Redesigning a minibinder for acylphosphatase, mutation by mutation

The target is acylphosphatase, a small enzyme that hydrolyzes acyl phosphates. The binder is a helical protein of 76 residues.

Target sequence: MDRVHLIISGRVQGVSYRYNAYNKARTLGLTGWVRNLANGDVETTAEGRREALEEFIAWCRRGPMLARVTSVKTEWLKATGEWSEFQVTY

Starting binder: QPERRPMTDEEREEALADFQRIYDEAKANGLSAEELSAKLDEYMDKPLPKYFDHESINKNLAAYQEKIAEYVKAQQ

The site centers on the target's loop from Q13 to S16 and the following helix, which presents R18, Y19, N20, Y22 and N23. Target R11 and L66 lie nearby. The starting binder meets this surface with its second and fourth helices.

Every structure and ranking here comes from computation, and no affinity has been measured. Each trial mutates the binder and is compared with the parent, the best design up to that point.

What happens with S to Q at position 37? This serine, in the binder's second helix, hydrogen bonds to the backbone of target G14.

Prediction: The variant ranks far worse, and the model cannot place it reliably. Glutamine can also hydrogen bond, but it is probably too long for a spot so close to the target's backbone.

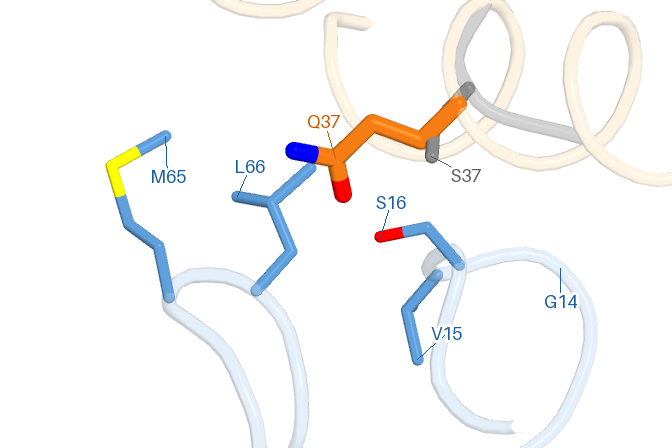
S to Q at position 37, overlaid on the parent's pose near target G14, V15 and S16, with the old side chain gray, the new one orange and the target's residues blue. Each close-up shows one of several predicted models, with close polar atoms joined by dashes; a bond that most other predictions lack is treated as absent in the text.

How about M to P at position 44 together with L to S at position 61? Binder M44, in the second helix, rests against target Y19 and hydrogen bonds to it through its own backbone. Binder L61, in the fourth, lies against target Y19 and N20.

Prediction: The pair ranks far worse, with no dependable binding pose. Proline tends to disrupt helices and serine offers little nonpolar surface, so either could be responsible.

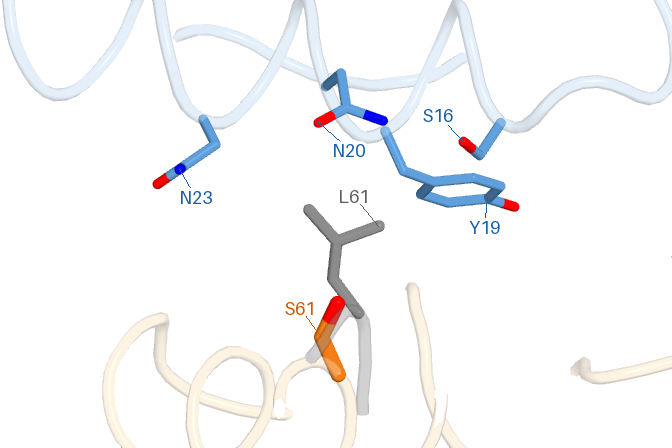
L to S at position 61, overlaid on the parent's pose beside target Y19 and N20.

What does D to Q at position 41 do? This second-helix aspartate sits against target G14, hydrogen bonds to the backbone of S16 and forms a salt bridge with R18.

Prediction: It ranks worse, and its placement is uncertain. A neutral amide cannot form the salt bridge, which suggests that charge matters here.

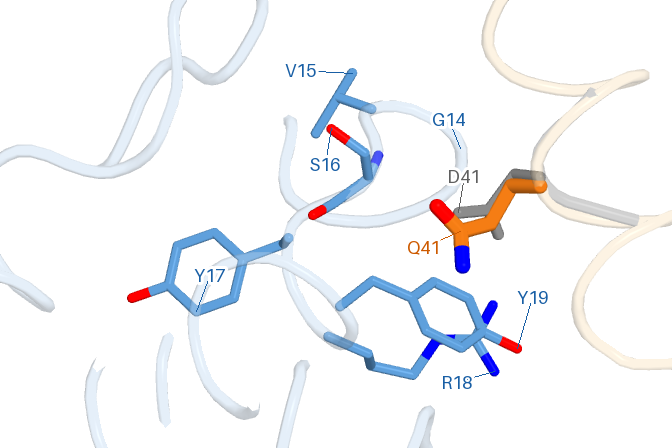
D to Q at position 41, overlaid on the parent's pose near target G14, S16 and R18.

What follows from A to D at position 33? The alanine, also in the second helix, only grazes target L66.

Prediction: The design ranks worse and has no trustworthy pose. A carboxylate may be unwelcome beside a leucine, though so faint a contact is thin evidence.

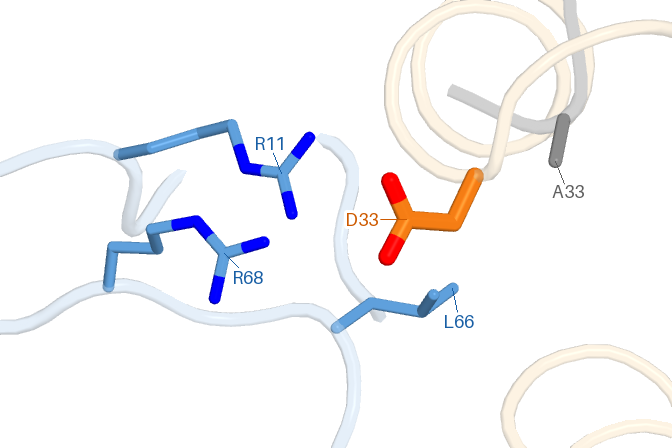
A to D at position 33, with target R11, L66 and R68.

What about I to V at position 57? This fourth-helix isoleucine has no consistent contact with the target.

Prediction: Valine ranks worse, and the model is unsure how the proteins meet. The parent's contacts do not explain this.

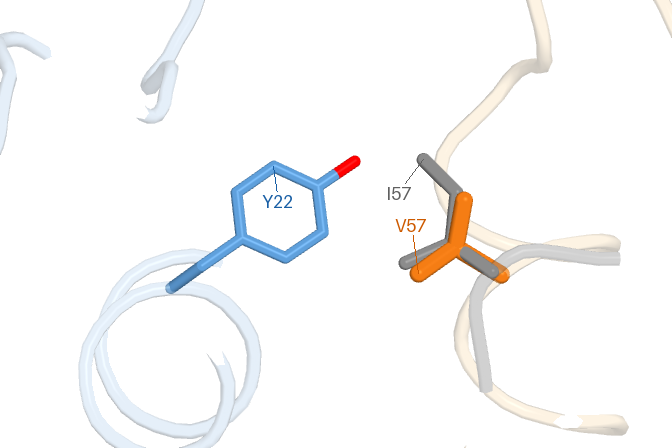
I to V at position 57, with target Y22.

How does the binder take D to F at position 41 plus M to Y at position 44? The aspartate engages target G14, S16 and R18, while the methionine contacts target Y19.

Prediction: This combination ranks far worse and yields no reliable pose. Phenylalanine gives up the charge and side-chain hydrogen bonding, and both rings may crowd the interface, but their effects cannot be separated.

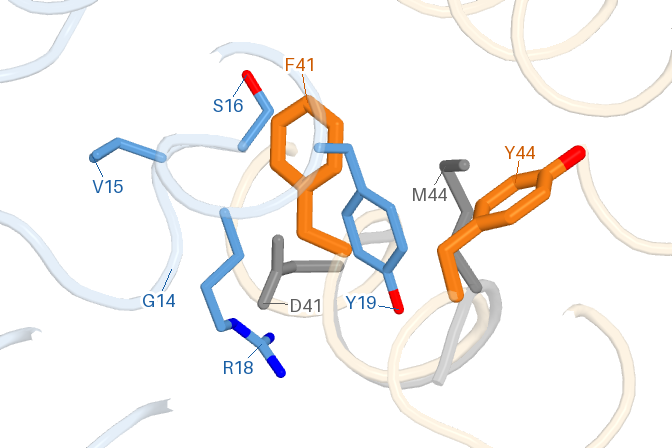
D to F at position 41 and M to Y at position 44, overlaid on the parent's pose near target G14, S16, R18 and Y19.

What comes of N to I at position 58? The asparagine, in the fourth helix, leans on target N23 and hydrogen bonds to it.

Prediction: Isoleucine ranks better, and this design becomes the parent. The hydrogen bond is gone, but the new side chain nestles against both Y22 and N23 of the target. Covering part of the tyrosine is probably worth more than a hydrogen bond that water could also supply.

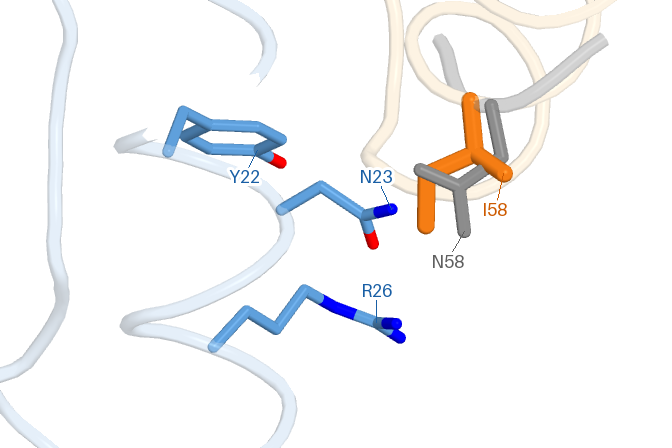
N to I at position 58, with target Y22, N23 and R26.

What happens with R to H at position 4 and I to T at position 58? Binder R4, in a loop, just brushes target E85 and Q87. Binder I58 covers target Y22 and N23.

Prediction: Together they rank far worse. The histidine stays as peripheral as the arginine, while the threonine hydrogen bonds and packs with target N23 but loses Y22. That fits a preference for nonpolar contact at 58, although the mutation at 4 may contribute.

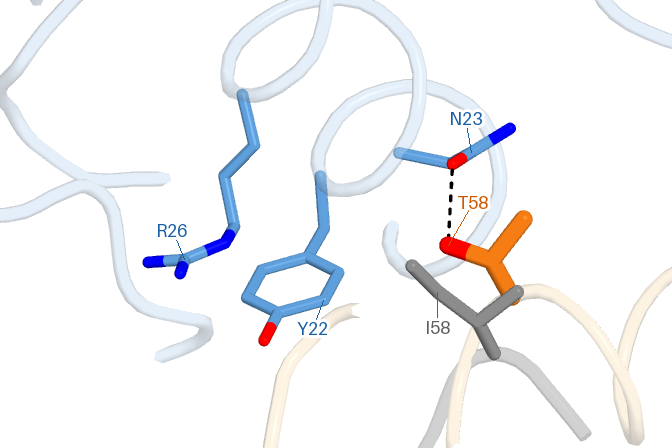
I to T at position 58, with target Y22, N23 and R26.

What does D to E at position 41 do? The aspartate still touches target G14, the S16 backbone and R18.

Prediction: The variant ranks better and takes over as parent. Glutamate keeps those contacts and extends its hydrogen bonding to the backbone of target G14 and V15. Binder I57 also settles against target Y19. Such loops cradle anions with their backbone NH groups, and the extra methylene probably brings the carboxylate further in. Glutamine has similar length but ranks below aspartate, so the gain seems to need both reach and charge.

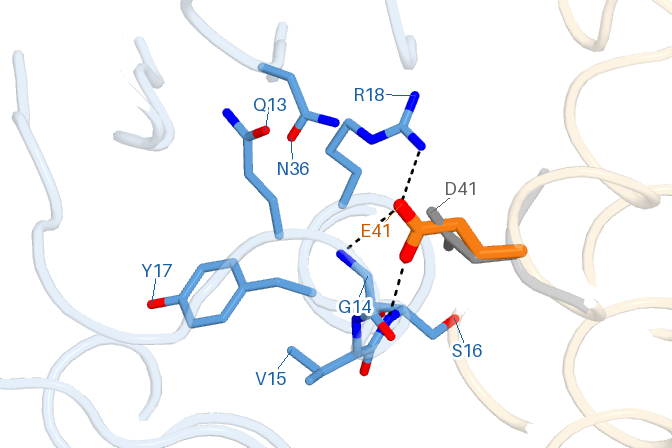
D to E at position 41, with the target's Q13 to R18 stretch and N36.

How does L to S at position 61 fare alone? The leucine lies against target Y19 and N20.

Prediction: It ranks far worse. Serine hardly reaches Y19, and binder I58 loses target Y22 and N23. New packing of binder E41 on target R18 and binder Y64 on target Y19 does not compensate. The leucine's bulk appears to keep the fourth helix seated.

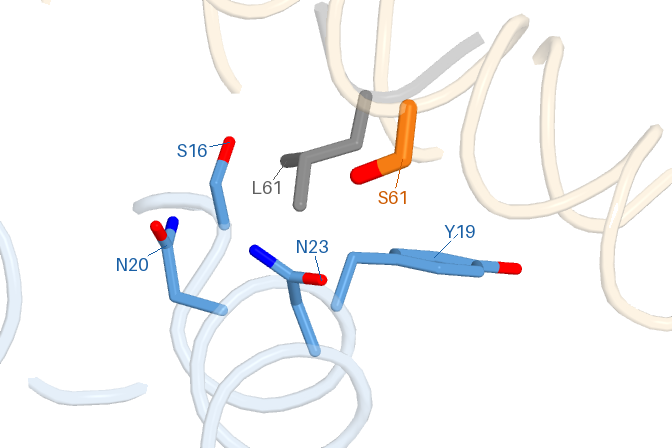
L to S at position 61, with target S16, Y19, N20 and N23.

And L to V at position 61? This puts a smaller nonpolar side chain where leucine meets target Y19 and N20.

Prediction: Valine also ranks far worse. It retains Y19 but not N20, and binder I57 and I58 lose their packing on the target. Binder E41 and Y64 pick up target Y19, and binder S37 hydrogen bonds to target S16, suggesting a shifted fit. Being hydrophobic is apparently not enough without leucine's length and shape.

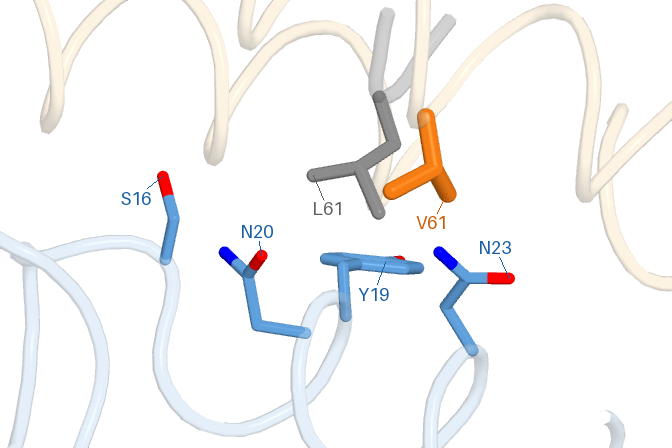
L to V at position 61, with target S16, Y19, N20 and N23.

What about S to I at position 37? The serine hydrogen bonds to the backbone of target G14.

Prediction: The design ranks far worse, with no convincing pose. Isoleucine and glutamine differ in polarity, but both are larger than serine and lack its hydroxyl. The position probably calls for a small hydrogen-bonding group.

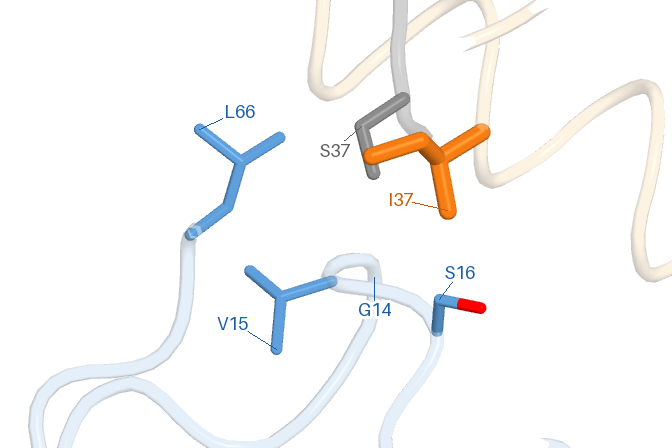
S to I at position 37, with target G14, V15, S16 and L66.

What follows from E to D at position 34? This second-helix glutamate lies along target R11.

Prediction: Aspartate ranks worse. It forms a salt bridge with R11 but no longer packs against it. Charge pairing alone seems not to replace the contact made by the longer side chain.

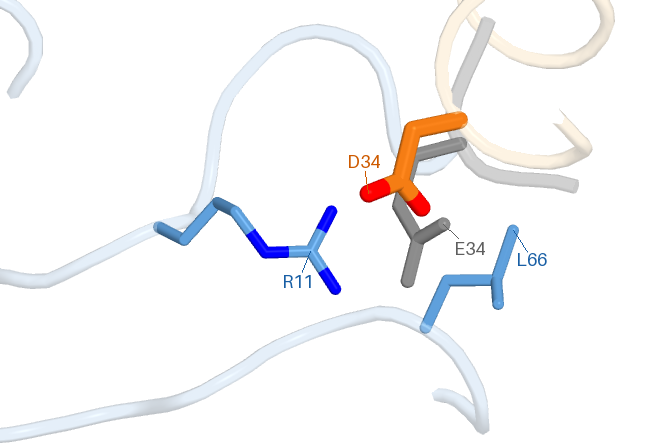
E to D at position 34, with target R11 and L66.

How about P to A at position 49 with Q to N at position 65? The proline, in the binder's third helix, rests on target Y90. The glutamine, in the fourth, hydrogen bonds to target N20.

Prediction: The pair ranks better and becomes the parent. Yet the alanine has no lasting target contact, the asparagine only skims N20, and binder I57 leaves target Y19. These contacts do not account for the gain, and neither mutation can be credited alone.

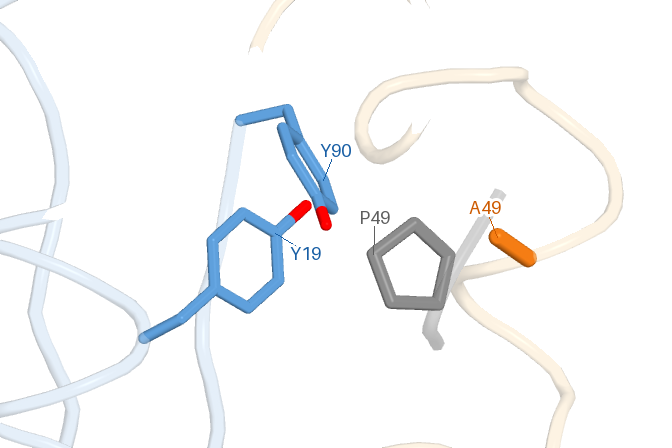
P to A at position 49, with target Y19 and Y90.

What does Y to E at position 43 do? This second-helix tyrosine makes no regular contact with the target.

Prediction: It ranks worse. The glutamate does not engage the target either, but neighboring binder M44 loses its backbone hydrogen bond to target Y19. The tyrosine may help hold this part of the binder in shape.

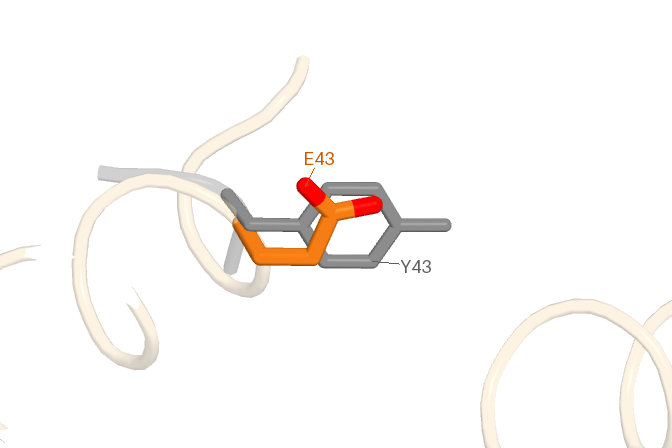
Y to E at position 43, with no target residue close enough to draw.

What happens with E to A at position 34? In this parent, the glutamate both packs against target R11 and forms a salt bridge with it.

Prediction: Alanine ranks worse, making only glancing contact with target R11, G14 and L66. Taken with aspartate, this suggests that glutamate's length is useful, probably along with its charge.

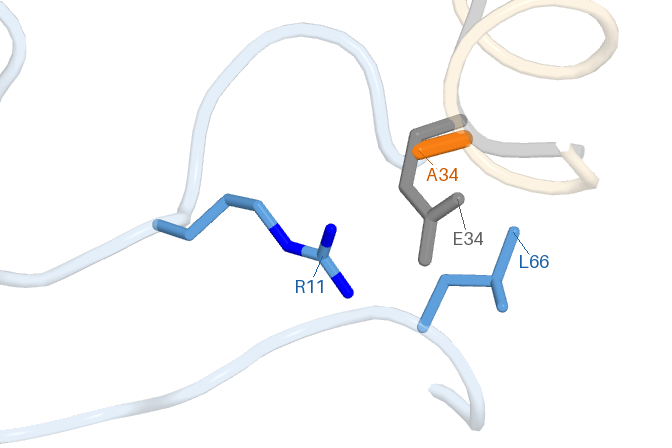
E to A at position 34, with target R11 and L66.

The best design overall carries D to E at position 41, P to A at position 49, N to I at position 58 and Q to N at position 65. It ranks far better than the start, and its interface is predicted with confidence.

Final binder: QPERRPMTDEEREEALADFQRIYDEAKANGLSAEELSAKLEEYMDKPLAKYFDHESIIKNLAAYNEKIAEYVKAQQ

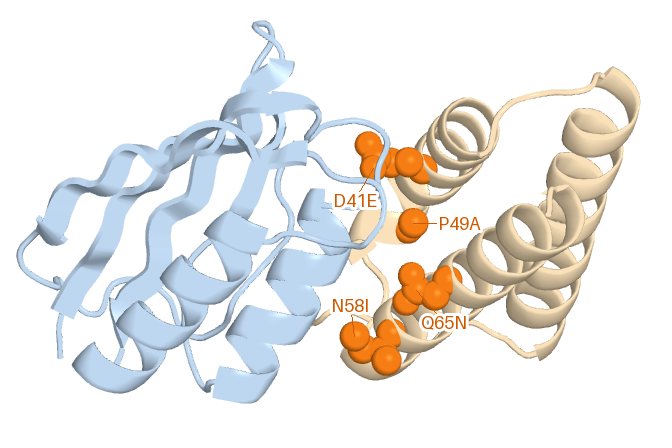
The whole final complex, with the target pale blue, the binder pale orange and the side chains that differ from the start as orange spheres.

So what does this target want? Along the binder's second helix, the predictions favor polar side chains of the right length: glutamate at 41 for the target's G14 to S16 backbone and R18, a small serine at 37 beside target G14, and glutamate at 34 along target R11. In the final model, binder A38 also hydrogen bonds to target G14 backbone to backbone, while binder M44 and D45 hold target Y19 and D45 pairs with R18.

Along the fourth helix, the predictions favor substantial nonpolar side chains: leucine at 61 against target Y19 and N20, and isoleucines at 57 and 58 against target Y22. Binder H54, Y64 and I68 extend this face to target R26, S16 and L66, though none is tested by mutation. Alanine at 49 and asparagine at 65 are favored only as a pair.

The predictions argue against enlarging 37, neutralizing 41, shortening 34, 57 or 61, and placing an acid at 33 or 43. Even a residue with little direct contact can matter to the modelled fit.